# Side-chain replacements in a minibinder against an A/B barrel protein

The target was a bacterial stress-response A/B barrel domain-containing protein.

Target sequence: MYKHIVLWKLKDEAGGMNKAELAVEVKRRLDELPAIISEVSGYEVAINIGAYGASFFDVSLIASYPDEEAFKRYCVYPEHDAVVAYIQSVTVAEEIVDYIV

Starting binder sequence: QIDESNLSPEELERREVVEAYKAAVDAGAEAVDNLASKKGGKGAAARLRLQIRIAMIKEMIELASFLTVEDRIEMRDYLRRRLGSF

Modelled complex:
Amino acid sequence: MYKHIVLWKLKDEAGGMNKAELAVEVKRRLDELPAIISEVSGYEVAINIGAYGASFFDVSLIASYPDEEAFKRYCVYPEHDAVVAYIQSVTVAEEIVDYIV
Amino acid sequence: QIDESNLSPEELERREVVEAYKAAVDAGAEAVDNLASKKGGKGAAARLRLQIRIAMIKEMIELASFLTVEDRIEMRDYLRRRLGSF
């Protein structure tokens, strides 16, 4: 099983939305993908609630795919690319961890 | 793998599109590098890199119905390698 974990830090403001509104919009768009793309076997998008003095990211994705080939096919769906283009336009930082279990 | 001399017209056209896409990615990467080499240009280069990356992702969406999944994976890997896309 291929695991893909992404953390996004969003802009303070973009397109008439503040950071909290952007996080909701990013989650909304990401949550549409599993119904369209059958390559995904596990999928969770979450908005940060932590506030205890650490440097926090705003949105997380934890996704699972049957294998790396399934992940690569998922990545090139046009629907996935449309969401990536949006997220890239509102993100200031991104961190990724990929691994096999 | 099909020999290039025996590719159908449509297969040849797909290969030309893939190579043109890669050439556009290279031209964008060169523009970013040239801007980054200028005094005070690193911030503008970072913004340009992001703009080009987004444009190339959008171009892949436009080409998707014409290209095979394998073509699109090749192009995505090239974009990632040259401009750091995810």

All structures and outcomes here were computed rather than measured, and real binding may differ.

## The binder's arginines and C-terminal end

The first trial made the replacement R53I in binder helix 2, where the arginine hydrogen-bonded to target Q88. The variant's predicted affinity decreased, so the starting design remained the current lead. The variant could not be placed reliably on the target. Isoleucine's side chain cannot form hydrogen bonds, which may explain the loss.

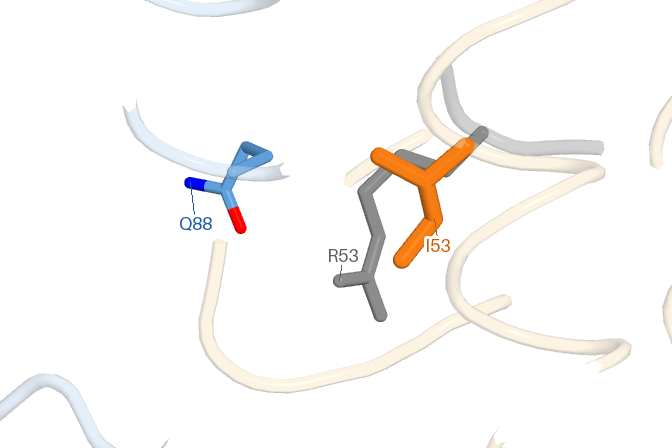
R53I near target Q88, with the old side chain in gray, the new one in orange and the target in blue. Each close-up shows one of several predicted models, with close polar atoms joined by dashes; some don't hold up in repeat predictions, and the text doesn't count them.

Next came R76K in binder helix 3. The arginine hydrogen-bonded to the backbone of target C75, lay against target V76 and formed a salt bridge with target D81. The prediction was an improvement, and this variant became the current lead. Lysine kept only the salt bridge, suggesting that the charge mattered most, although the contacts did not explain the gain.

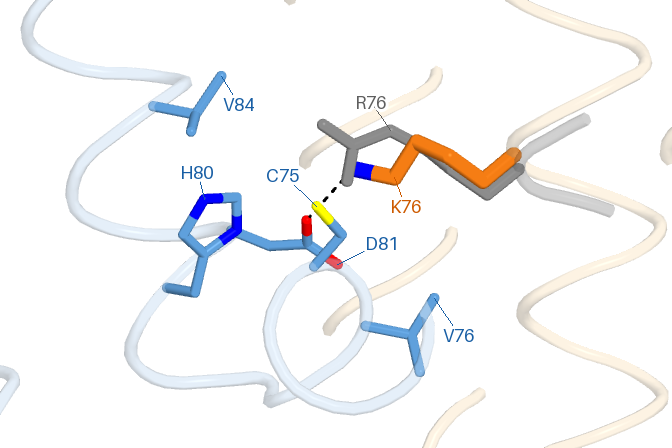
R76K with target C75, V76 and D81.

F86H changed the binder's last residue, which rested on target V84 and Q88. Predicted affinity stayed about level, and the replacement was not kept. Histidine made no lasting contact, so the phenylalanine's packing probably contributed little.

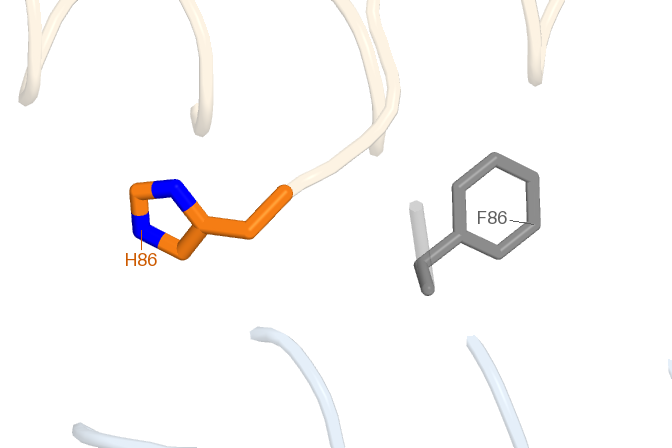
F86H, with the old binder laid onto the new pose and no target residue near enough to draw.

R72K altered a binder helix 3 arginine that touched target V76 and hydrogen-bonded to its backbone. Against the current lead, the variant ranked far lower for predicted binding. No dependable complex emerged. Lysine preserved the charge, so arginine's longer reach or its flat, hydrogen-bonding guanidinium group was probably what counted.

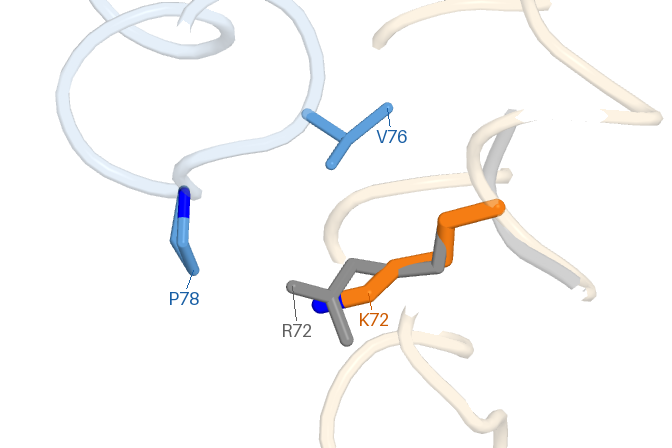
R72K beside target V76 and P78.

One trial combined M60Y, I73W and F86Y. Binder M60, in helix 2, grazed target D81; binder I73, in helix 3, sat against target K72 and V76; and binder F86 met target V84 and Q88. This binder was predicted to stick far less well than the current lead, and its position on the target was uncertain. The added bulk may have crowded the interface, but no single replacement could be blamed.

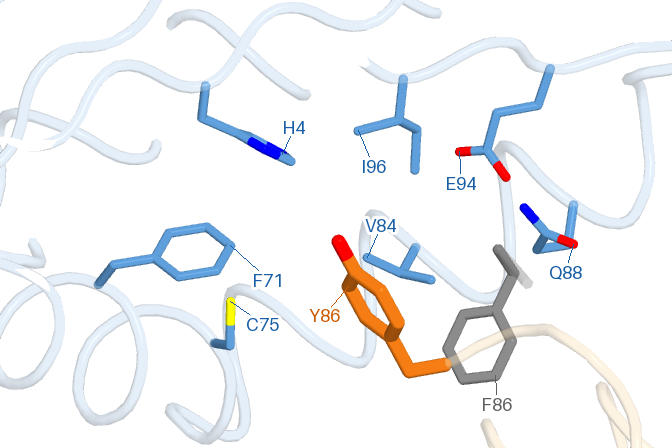
F86Y near target V84, Q88 and I96, with the variant laid onto the earlier design's pose.

## The surface facing target K72 through A82

I57W replaced a binder helix 2 isoleucine that leaned on target D81. The modelled interface was far worse than that of the current lead, with no convincing bound arrangement. Tryptophan's double ring was plausibly too large for the space between the helices.

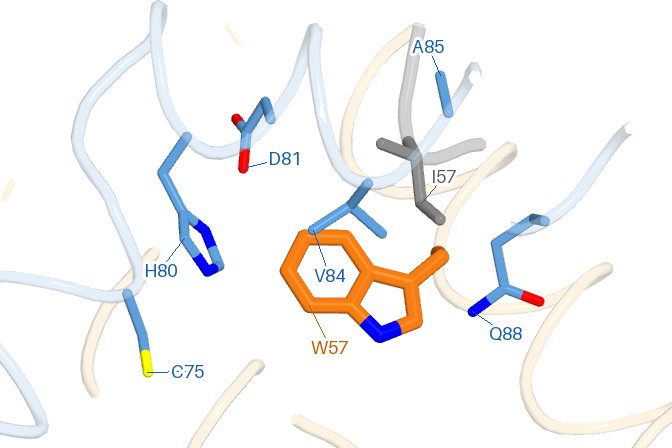
I57W among target D81, V84, A85 and Q88.

I73E put a glutamate where the binder's isoleucine met target K72 and V76. Predicted affinity decreased sharply, and no trustworthy contacts could be read. Although glutamate might have paired with the target lysine, losing a hydrophobic partner for target V76 probably mattered more.

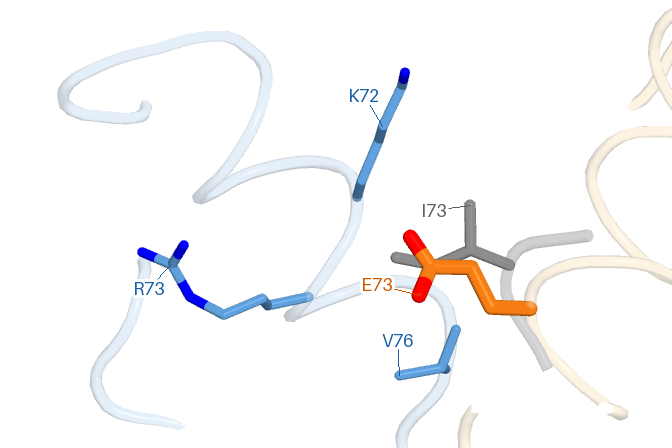
I73E facing target K72, R73 and V76.

R80F changed a binder helix 3 arginine that only brushed target C75. The computed result was a regression from the current lead. Phenylalanine found no steady partner on the target, and with so little contact to lose, the cause remained unclear.

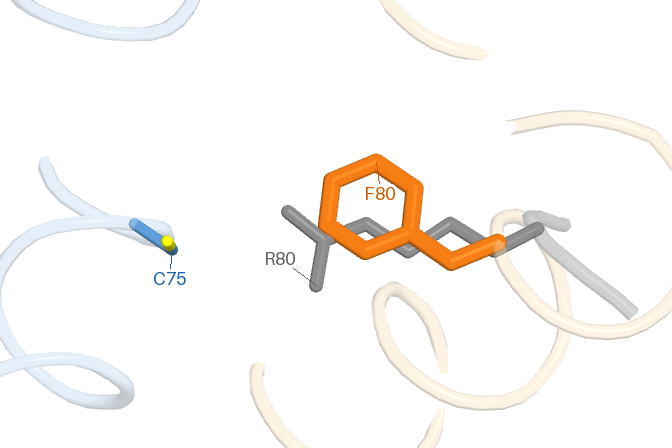
R80F near target C75.

Another trial joined K22Q, A46E and D77E, in binder helices 1, 2 and 3 respectively. None of the old residues touched the target consistently. Predicted affinity rose, and all three replacements joined R76K in the current lead. Binder E77 formed a salt bridge with target K72, while binder Q22 and E46 made no steady contact and binder A64 lost its packing on target P78. Glutamate's extra methylene may have brought the charge within reach, but D77E was never tested alone.

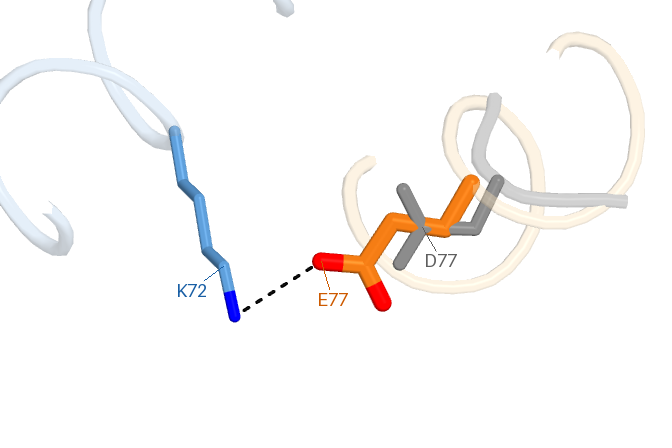
D77E with target K72.

R72L returned to the binder arginine that lay on target V76 and bonded to its backbone. Compared with the current lead, the variant ranked far lower for predicted binding, and no reliable docking was found. Leucine could offer packing but no side-chain hydrogen bond. Together with R72K, this suggested that neither hydrophobicity nor charge alone was enough here.

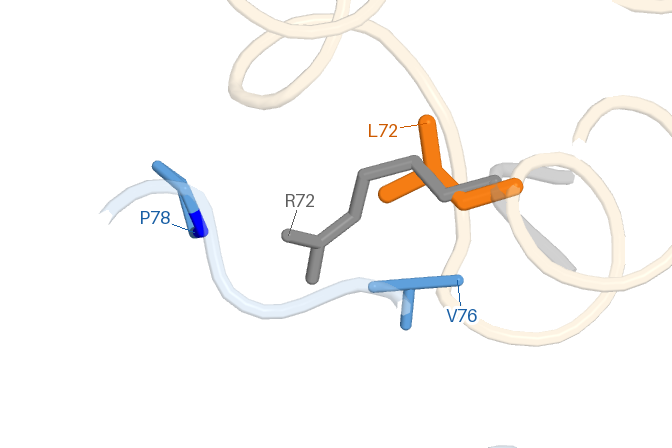
R72L beside target V76 and P78.

I73Y placed an aromatic ring where the binder contacted target K72 and V76. The variant was expected to hold the target far more weakly than the current lead, and its placement was unresolved. Since glutamate had also fared badly, the site seemed to suit a compact aliphatic side chain.

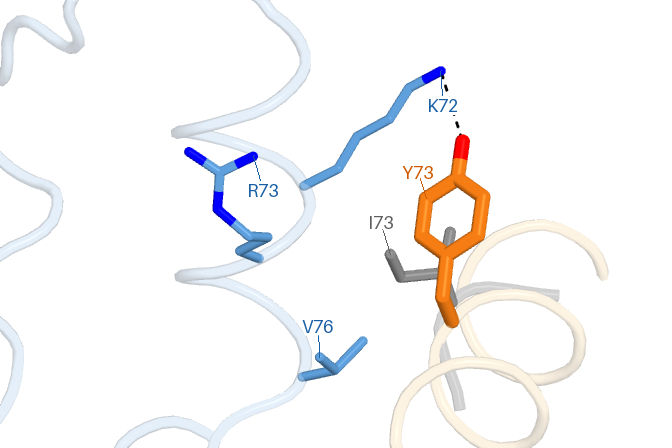
I73Y facing target K72, R73 and V76.

I61M exchanged a binder helix 2 isoleucine that nestled against target D81 and A82. The predicted interface was worse than the current lead's. Methionine touched the same residues, so the contacts alone gave no explanation. Its flexible chain may have fitted less snugly than branched isoleucine.

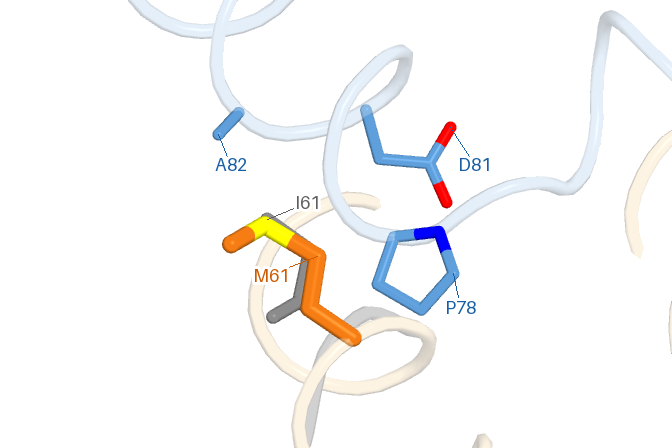
I61M with target P78, D81 and A82.

K76H changed the binder lysine, which in the current lead touched target V76 as well as forming its salt bridge with target D81. Predicted affinity decreased. Histidine stayed against target V76 and hydrogen-bonded to target D81 and the backbone of target C75, but the salt bridge disappeared. Elsewhere, binder A64 regained target P78, and binder F86 lost a contact with target I96. Histidine is mostly uncharged at neutral pH, and its hydrogen bonds apparently did not make up for the ion pair.

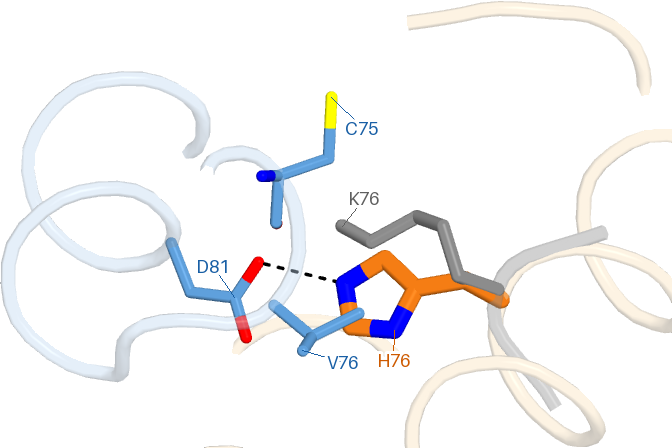
K76H with target C75, V76 and D81.

## The patches around target Q88 and V76

L50F, R53K and I73M were tried together. In helix 2, binder L50 rested against target Q88 and binder R53 hydrogen-bonded to it, while binder I73 met target K72 and V76. The prediction was a large step back from the current lead, with no credible bound structure. The effects could not be separated, although single replacements at binder positions 53 and 73 had already been unfavorable.

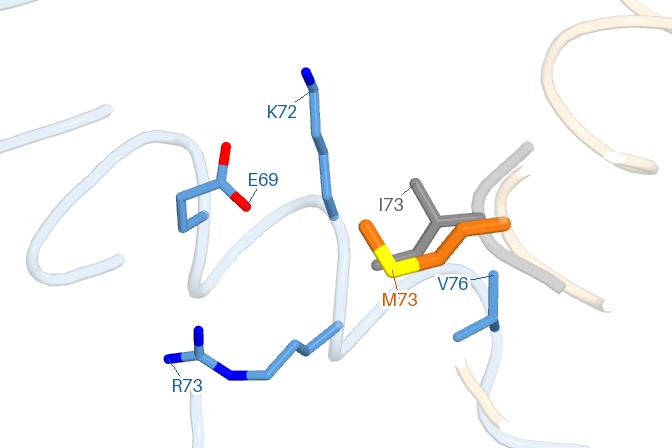
I73M near target E69, K72, R73 and V76.

The next trial combined R53L, V69L and R72I. Binder R53 hydrogen-bonded to target Q88; in helix 3, binder V69 skimmed target R73 and V76, and binder R72 held the backbone of target V76. Predicted affinity fell steeply relative to the current lead, and the complex could not be modelled with confidence. Removing both arginines' hydrogen bonds was a plausible cause, though the part played by each replacement remained unknown.

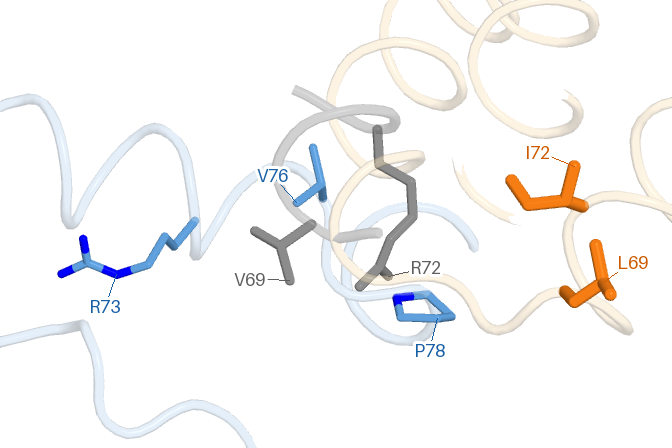
R72I and V69L near target R73, V76 and P78, with the variant laid onto the earlier design's pose.

L50R replaced the binder leucine that lay against target Q88. Benchmarked against the current lead, the variant ranked far higher for predicted binding and was kept. The arginine packed along target Q88, T91 and V92, hydrogen-bonded to target Q88 and T91 and to the backbone of target T91 and V92, and formed a salt bridge with target E94. Binder R53 also gained a salt bridge to that glutamate. Binder K76 traded its packing on target V76 for a hydrogen bond to the backbone of target C75, and binder F86 left target I96. Arginine's length and charged tip probably let it reach past the target helix to polar groups on the adjoining loop and strand, which leucine could not engage.

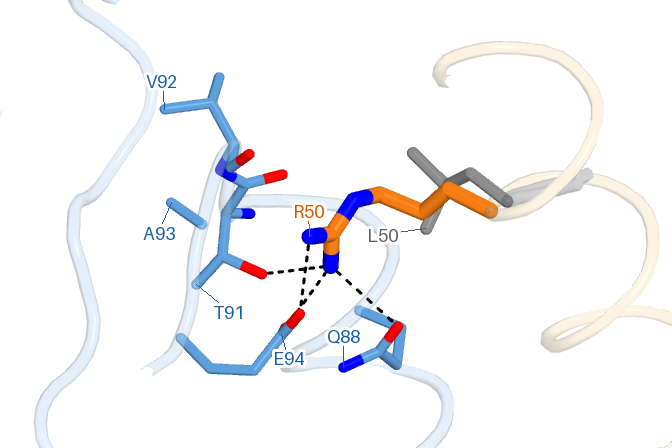
L50R with target Q88, T91, V92 and E94.

## The whole interface

The best design carried K22Q, A46E, L50R, R76K and D77E. It ranked far above the start for predicted binding, and its interface was modelled with confidence.

Final binder sequence: QIDESNLSPEELERREVVEAYQAAVDAGAEAVDNLASKKGGKGAAERLRRQIRIAMIKEMIELASFLTVEDRIEMKEYLRRRLGSF

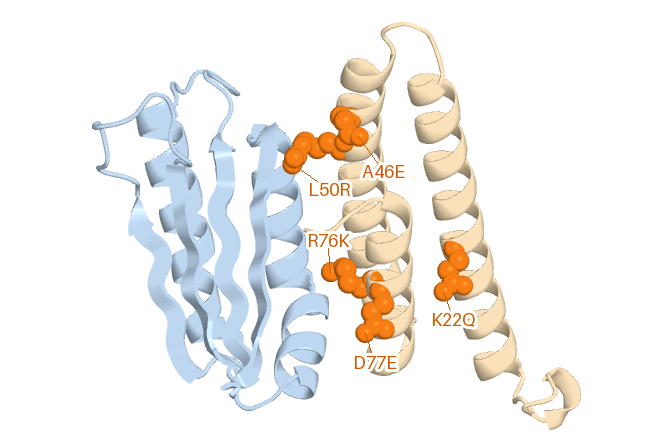
The final complex, with the target in pale blue, the binder in pale orange and the side chains that differ from the start as orange spheres.

The predictions favor long, charged side chains around a compact hydrophobic center. On the binder, that means arginines at 50 and 53 for target Q88 and E94, and an arginine at 72 for the backbone of target V76. At binder position 76, lysine is preferred over arginine or histidine as the partner for target D81. A binder glutamate at 77 may help by pairing with target K72, though its effect was not isolated.

In the center, the predictions favor keeping the binder's isoleucines: 57 and 61 against the target helix around D81, and 73 against target K72 and V76. They disfavor large aromatic rings at binder positions 57 and 73, a negative charge at 73, methionine at 61, phenylalanine at 80, and aliphatic substitutes for the arginines at 53 and 72. Even a charge-preserving lysine is best avoided at binder position 72.